Scientist: The target is an HTH hxlR-type domain-containing protein from Bacteroidota.

Target sequence: MTERKTSSTNYRNQSFLEEKCSLNELLDLVSKRWFSDVLFCIQEGNNRFKLIKDDLKYISDTILSDRLKLLERYGLITRTDFDEIPPKVEYSLTDKGEELSGLLGQMCDFSDTLMAKIDTRAKAAALNT

Starting nanobody, numbered sequentially along its chain: EVQLVESGGGLVQPGGSLRLSCAASGFLLKLGTSSWVRQAPGKGLEWIGRINLLGNTEYNPSLKSLVTISRDNSKNTLYLQMNSLRAEDTATYYCATEPHRGLHRPRRTYWGQGTTVTVSS

Structure prediction before any mutation:
Amino acid sequence: MTERKTSSTNYRNQSFLEEKCSLNELLDLVSKRWFSDVLFCIQEGNNRFKLIKDDLKYISDTILSDRLKLLERYGLITRTDFDEIPPKVEYSLTDKGEELSGLLGQMCDFSDTLMAKIDTRAKAAALNT
Amino acid sequence: EVQLVESGGGLVQPGGSLRLSCAASGFLLKLGTSSWVRQAPGKGLEWIGRINLLGNTEYNPSLKSLVTISRDNSKNTLYLQMNSLRAEDTATYYCATEPHRGLHRPRRTYWGQGTTVTVSS
């Protein structure tokens, strides 16, 4: 089998990416399956585990739990335990979560323009009632 | 639950001006694209315009000189300013908002119940 050749140019480019800004790390994070869906689902008011699961339909409990923990670890959502009987846990976006949501929304809008695939969303909105 | 409530409709004389409001709860309007749409009696829906999350607007070309859409993020409220009103502007006016839904959910639009504007002498 062919071995991957390592040149100084390829090595420098790889090393350079590891030492530059963390955009690749952010892109890896937000492209994890279900990551943005869970974030946006909470943004729409689905703020409990069951509500999120029902809205997303095909996500497994294990994956949903993992995504919620990941979102909380990066400070994008807050998990609030109300210490009630029966137990009540709610999720909400932090200021960082709102910032990321806005950035992802801008990327969605930009990519629609870039791909030249979508008529204006405002016109389509009138047809979906 | 996302809810939109329009207000500010009513009777106005031809040539007048009116500002409609759309108060949102359960979703921050600054995180999506919001629109105004109207329906005159016995007619279909007519798109008026939209405002995106950056605050950029786009308008129906036939209405562009007569309307202005704005958003107050601190009040989570969308506005429609209408000027030089005429009888043909008589309609029920609806606001709508479109959250971003991610990679695996279909698009969804939330609508208000509408507010009625009547332009008459």

Colleague: The complexes are computer models, and the binding outcomes drawn from them are predictions, not measurements.

Scientist: What does R101I do in the binder's CDR3?

Colleague: R101 lies against target E44 and forms a salt bridge with it. The mutation brings a large predicted loss. The variant cannot be placed reliably on the target, but removing a positive charge beside an acidic residue is a plausible cause.

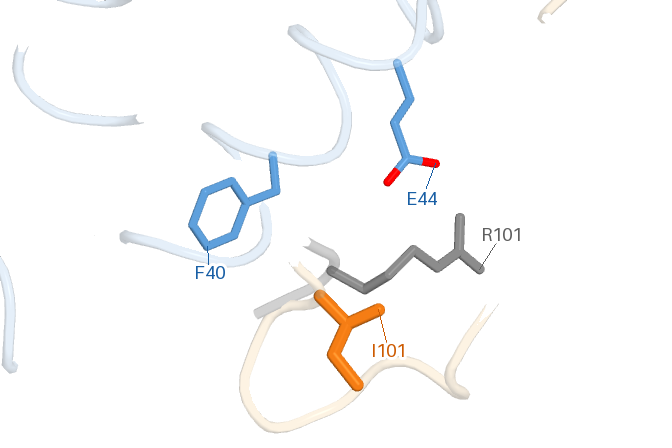
R101I near target F40 and E44, with the old side chain gray, the new one orange and target residues blue. Each close-up shows one of several predicted models, with close polar atoms joined by dashes; only those that persist from model to model count as bonds in the text.

Scientist: And G26Y, in CDR1?

Colleague: G26 only grazes target Q43, E44 and G45. The predicted effect is neutral, so the starting design remains the template. Y26 makes a backbone-to-backbone hydrogen bond with target G45, which suggests that the ring itself adds little.

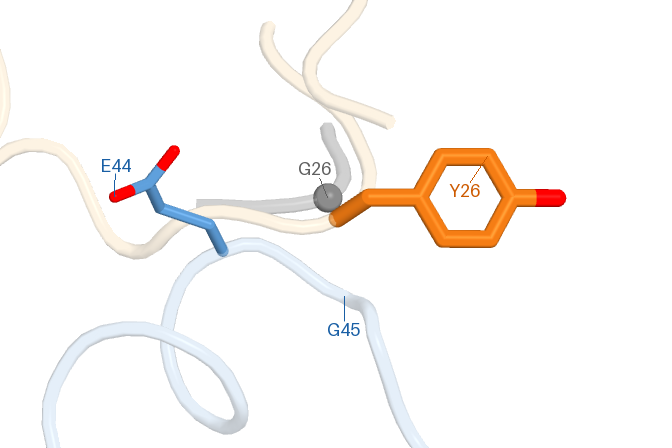
G26Y beside target E44 and G45.

Scientist: How about R105H, in CDR3?

Colleague: R105 rests on target C41 and L56 and forms salt bridges with E44 and D55. The predicted effect is strongly negative, and no dependable binding arrangement emerges. Histidine is shorter and mostly uncharged, so it probably cannot engage both acids.

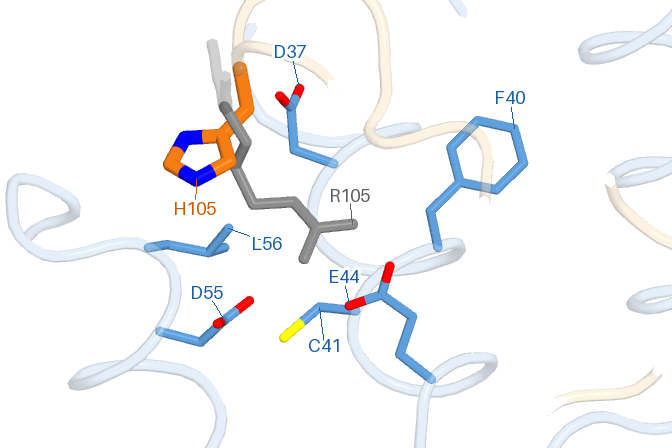
R105H among target C41, E44, D55 and L56.

Scientist: What happens with L54H, in CDR2?

Colleague: L54 sits against Q106 on a target helix. Histidine gives a large predicted loss. The model is too uncertain to show new contacts, though a rigid, polar ring may fit there less well than leucine.

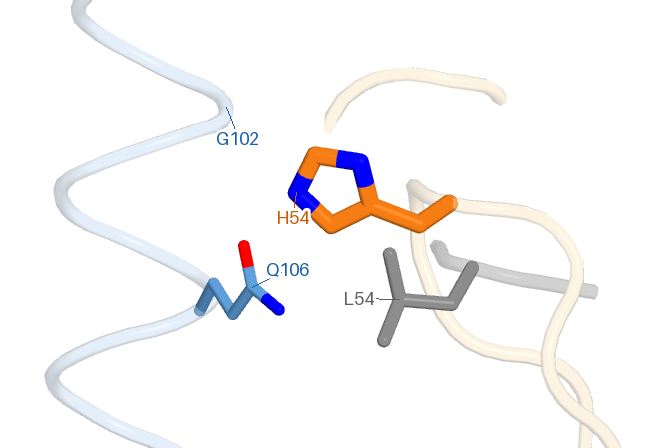
L54H near target G102 and Q106.

Scientist: What about L31R, in CDR1?

Colleague: L31 leans on target Q43. This is a predicted gain, and the variant becomes the template. R31 keeps that contact, hydrogen-bonds to the Q43 backbone and forms a salt bridge with target E98. Arginine's length and charge probably let it serve both residues.

Other contacts shift too. Binder K30 gives up its own bridge to target E98, while binder L103 adds a backbone hydrogen bond to target S36.

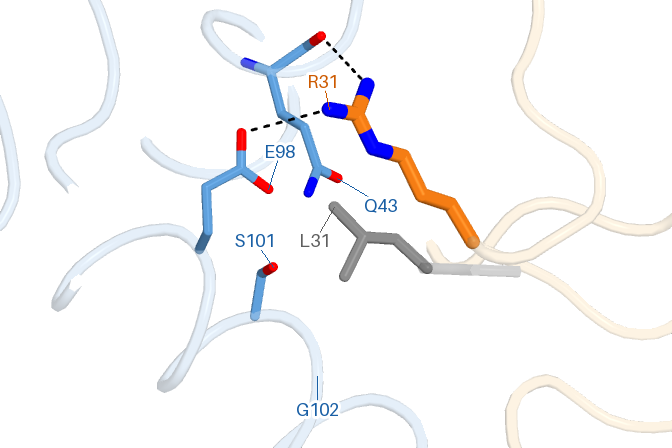
L31R with target Q43 and E98.

Scientist: With R31 in place, what does R105F do?

Colleague: R105 still contacts target C41, L56, E44 and D55, and its backbone hydrogen-bonds to D37. The predicted loss is large, leaving no trustworthy placement. Phenylalanine offers a nonpolar surface but cannot form salt bridges, so hydrophobicity alone seems insufficient here.

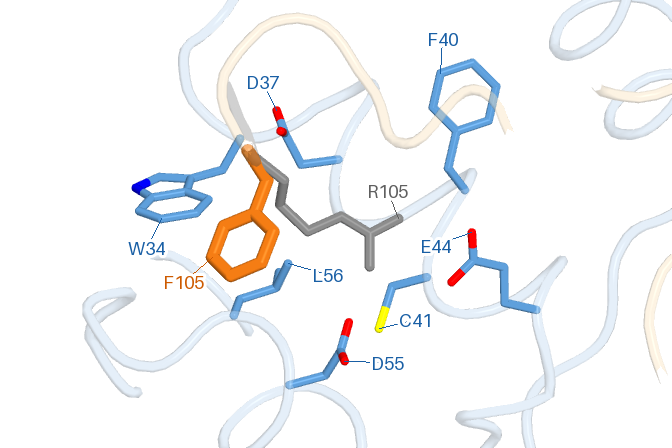
R105F among target D37, C41, E44, D55 and L56.

Scientist: And L103K, in the same loop?

Colleague: L103 uses its backbone to hydrogen-bond with target S36 and D37. Lysine has a strongly negative predicted effect. Of those two bonds, only the one to D37 survives. Binder R107 also loses its salt bridge with target D112, although binder R101 regains one with E44. A charged side chain here may disturb how the loop sits, even though the hydrogen bonds come from the backbone.

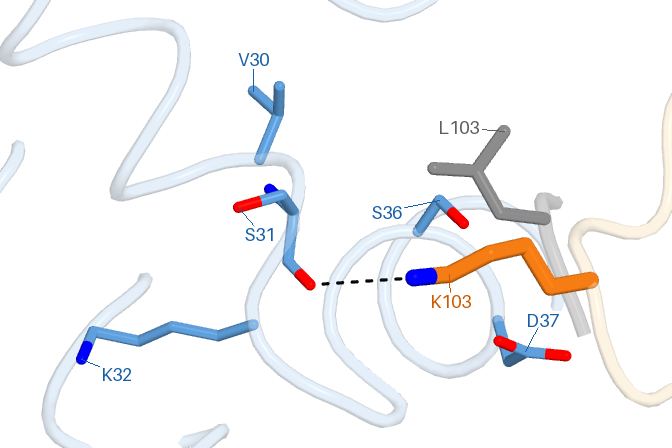
L103K near target K32, S36 and D37.

Scientist: How does R107Q fare, further along CDR3?

Colleague: R107 pairs with the charge of target D112 and lies against R121. The result is a predicted loss. Glutamine merely brushes R121 and, being neutral, cannot keep the salt bridge, which likely explains the decline.

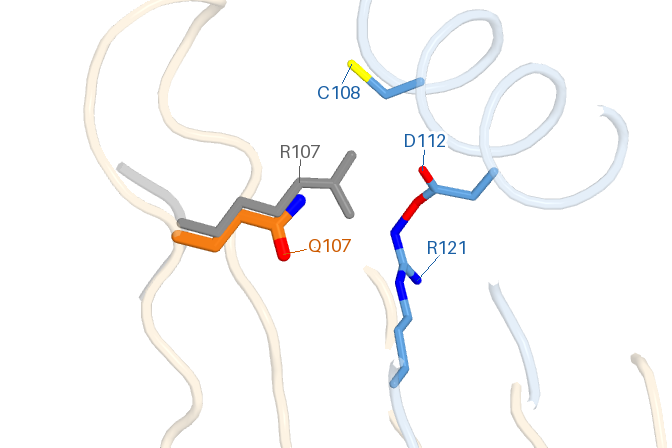
R107Q with target C108, D112 and R121.

Scientist: What does the CDR3 mutation G102R do?

Colleague: G102 makes only faint contact with target S36, D37 and F40. A large predicted loss follows, with no convincing model of the complex. Acidic residues are nearby, but there may be no room for a side chain, or the loop may need glycine's backbone freedom.

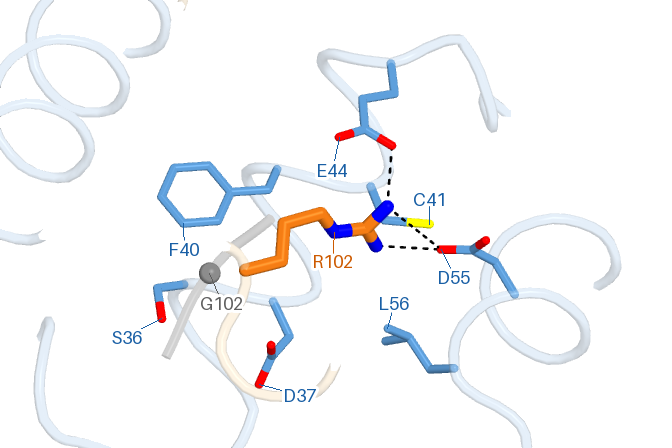
G102R near target S36, D37 and F40.

Scientist: And E98W, in the binder's CDR3?

Colleague: Binder E98 rests against target R121 and hydrogen-bonds to its backbone. The predicted effect is negative. Tryptophan just skims target A122. Binder H100 gains a hydrogen bond to target D109, but framework L45 loses one to T129 and framework W47 loses contact with K123. The bulky ring probably unsettles the fit along the target's C-terminal stretch while removing a hydrogen-bond acceptor.

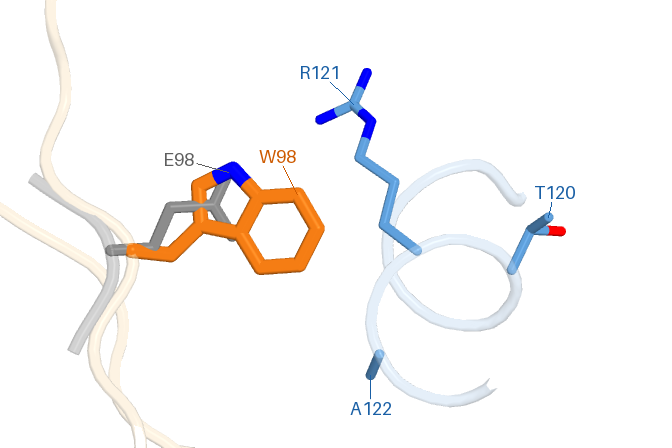
Binder mutation E98W beside target T120, R121 and A122.

Scientist: What about R105G?

Colleague: The template's R105 spans target D37, C41 and L56 and bridges to E44 and D55. Glycine produces a large predicted loss, and the binder's position becomes uncertain. Together with histidine and phenylalanine, this suggests that the site needs arginine's combination of reach and charge.

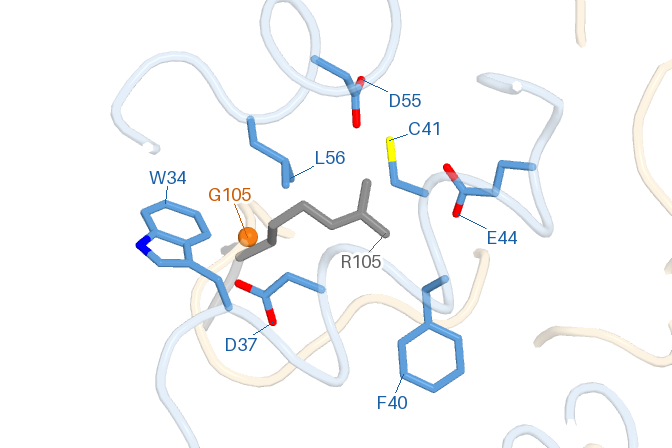
R105G among target D37, C41, E44, D55 and L56.

Scientist: How does R101Y compare with the template?

Colleague: In this template, R101 only lightly contacts target D37, F40 and E44. The predicted effect is strongly negative. Tyrosine settles against target C108, and the interface rearranges: binder R50, for example, leaves target D119 and pairs with D109. These contacts do not clearly explain the size of the loss. Both isoleucine and tyrosine remove a positive charge, which may matter near this acidic surface even without a direct salt bridge.

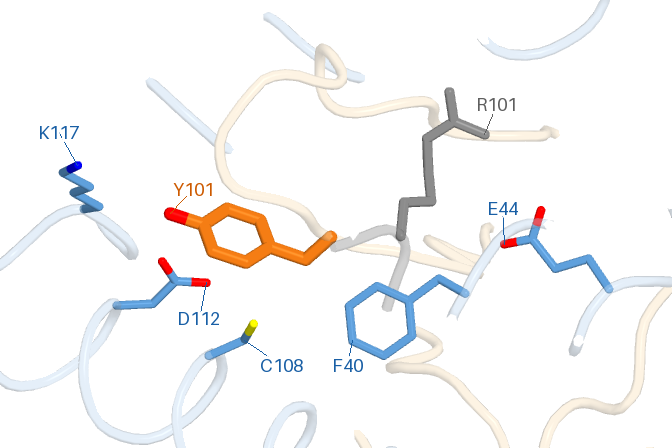
R101Y with target F40, E44 and C108.

Scientist: What happens with T33R, in CDR1?

Colleague: Binder T33 touches target T120. The predicted effect is positive, and this variant becomes the template, keeping R31. The new arginine lies along target D109, D119 and T120, forms salt bridges with D109 and D112, and hydrogen-bonds to the D119 backbone. Binder H100 also gains a hydrogen bond to D109. The long, positive side chain seems to reach an acidic cluster that threonine cannot.

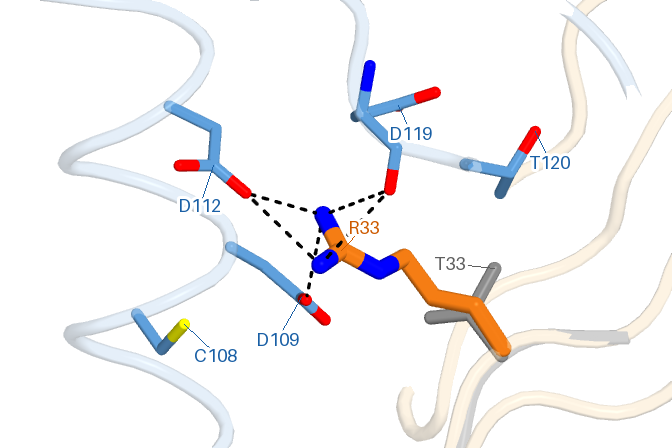
T33R among target D109, D112, D119 and T120.

Scientist: On that template, what does R31S do?

Colleague: R31 lies against target Q43 and forms a salt bridge with target E98. Serine causes a large predicted loss. It scarcely reaches Q43 and the bridge disappears, while binder R33 loses contact with target T120 and binder R107 loses its hydrogen bond to D119. As with the original leucine, the missing charge and shorter reach are the likely drawbacks.

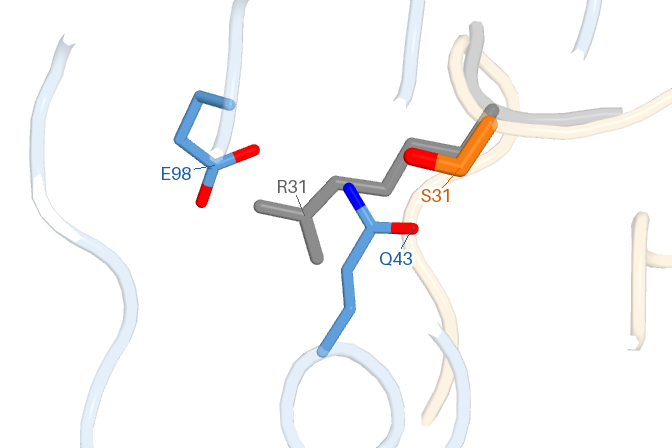
R31S beside target Q43 and E98.

Scientist: And G102Y?

Colleague: G102 still sits at the edge of contact with target S36, D37 and F40. The predicted loss is large, and no reliable arrangement is found. Since charged and aromatic replacements both do poorly, crowding or backbone strain seems the likely cause.

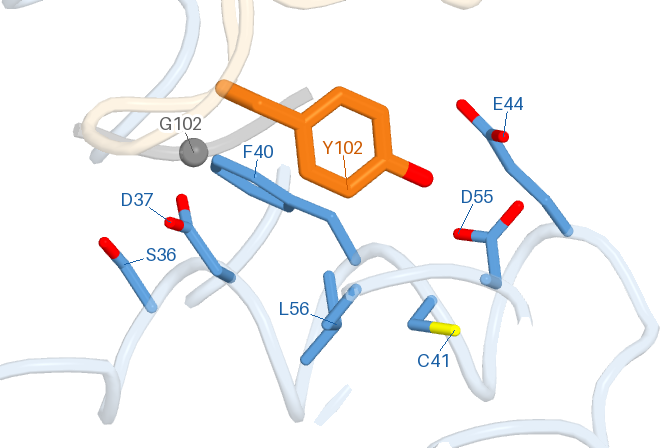
G102Y near target S36, D37 and F40.

Scientist: Which design is best overall?

Colleague: It is L31R+T33R, a large predicted gain over the start, with a confidently modelled interface.

Its sequence is: EVQLVESGGGLVQPGGSLRLSCAASGFLLKRGRSSWVRQAPGKGLEWIGRINLLGNTEYNPSLKSLVTISRDNSKNTLYLQMNSLRAEDTATYYCATEPHRGLHRPRRTYWGQGTTVTVSS

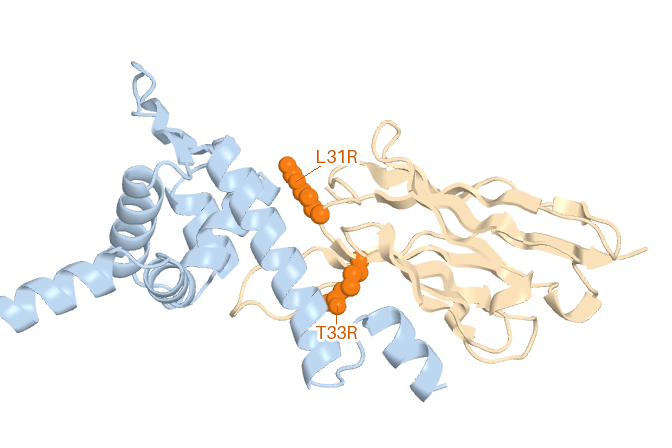
The whole L31R+T33R complex, with the target pale blue, the binder pale orange and the mutated side chains as orange spheres.

Scientist: So what does this target want from a binder?

Colleague: The predictions favor long, positive side chains placed where they reach the target's acids. Binder R31 pairs with target E98, binder R33 with D109 and D112, binder R105 with E44 and D55, and binder R107 with D112. Arginine is also preferred at binder position 101, although its role is less clear.

Around those charges, they favor keeping the binder's L54 against target Q106, its E98 at the backbone of target R121, and its G102 and L103 where CDR3 meets target S36 and D37. Binder H100, H104, R50, L53 and framework residues such as L45 and W47 also contribute contacts, but no variant tests them.

The changes to avoid are shortening or neutralizing those arginines, adding bulk at binder positions 98 or 102, and trading the leucines at 54 and 103 for polar residues. Extra positive charge is not enough by itself: it brings predicted gains at 31 and 33, where it finds acidic partners, and large predicted losses at 102 and 103, where the loop's fit appears to matter more.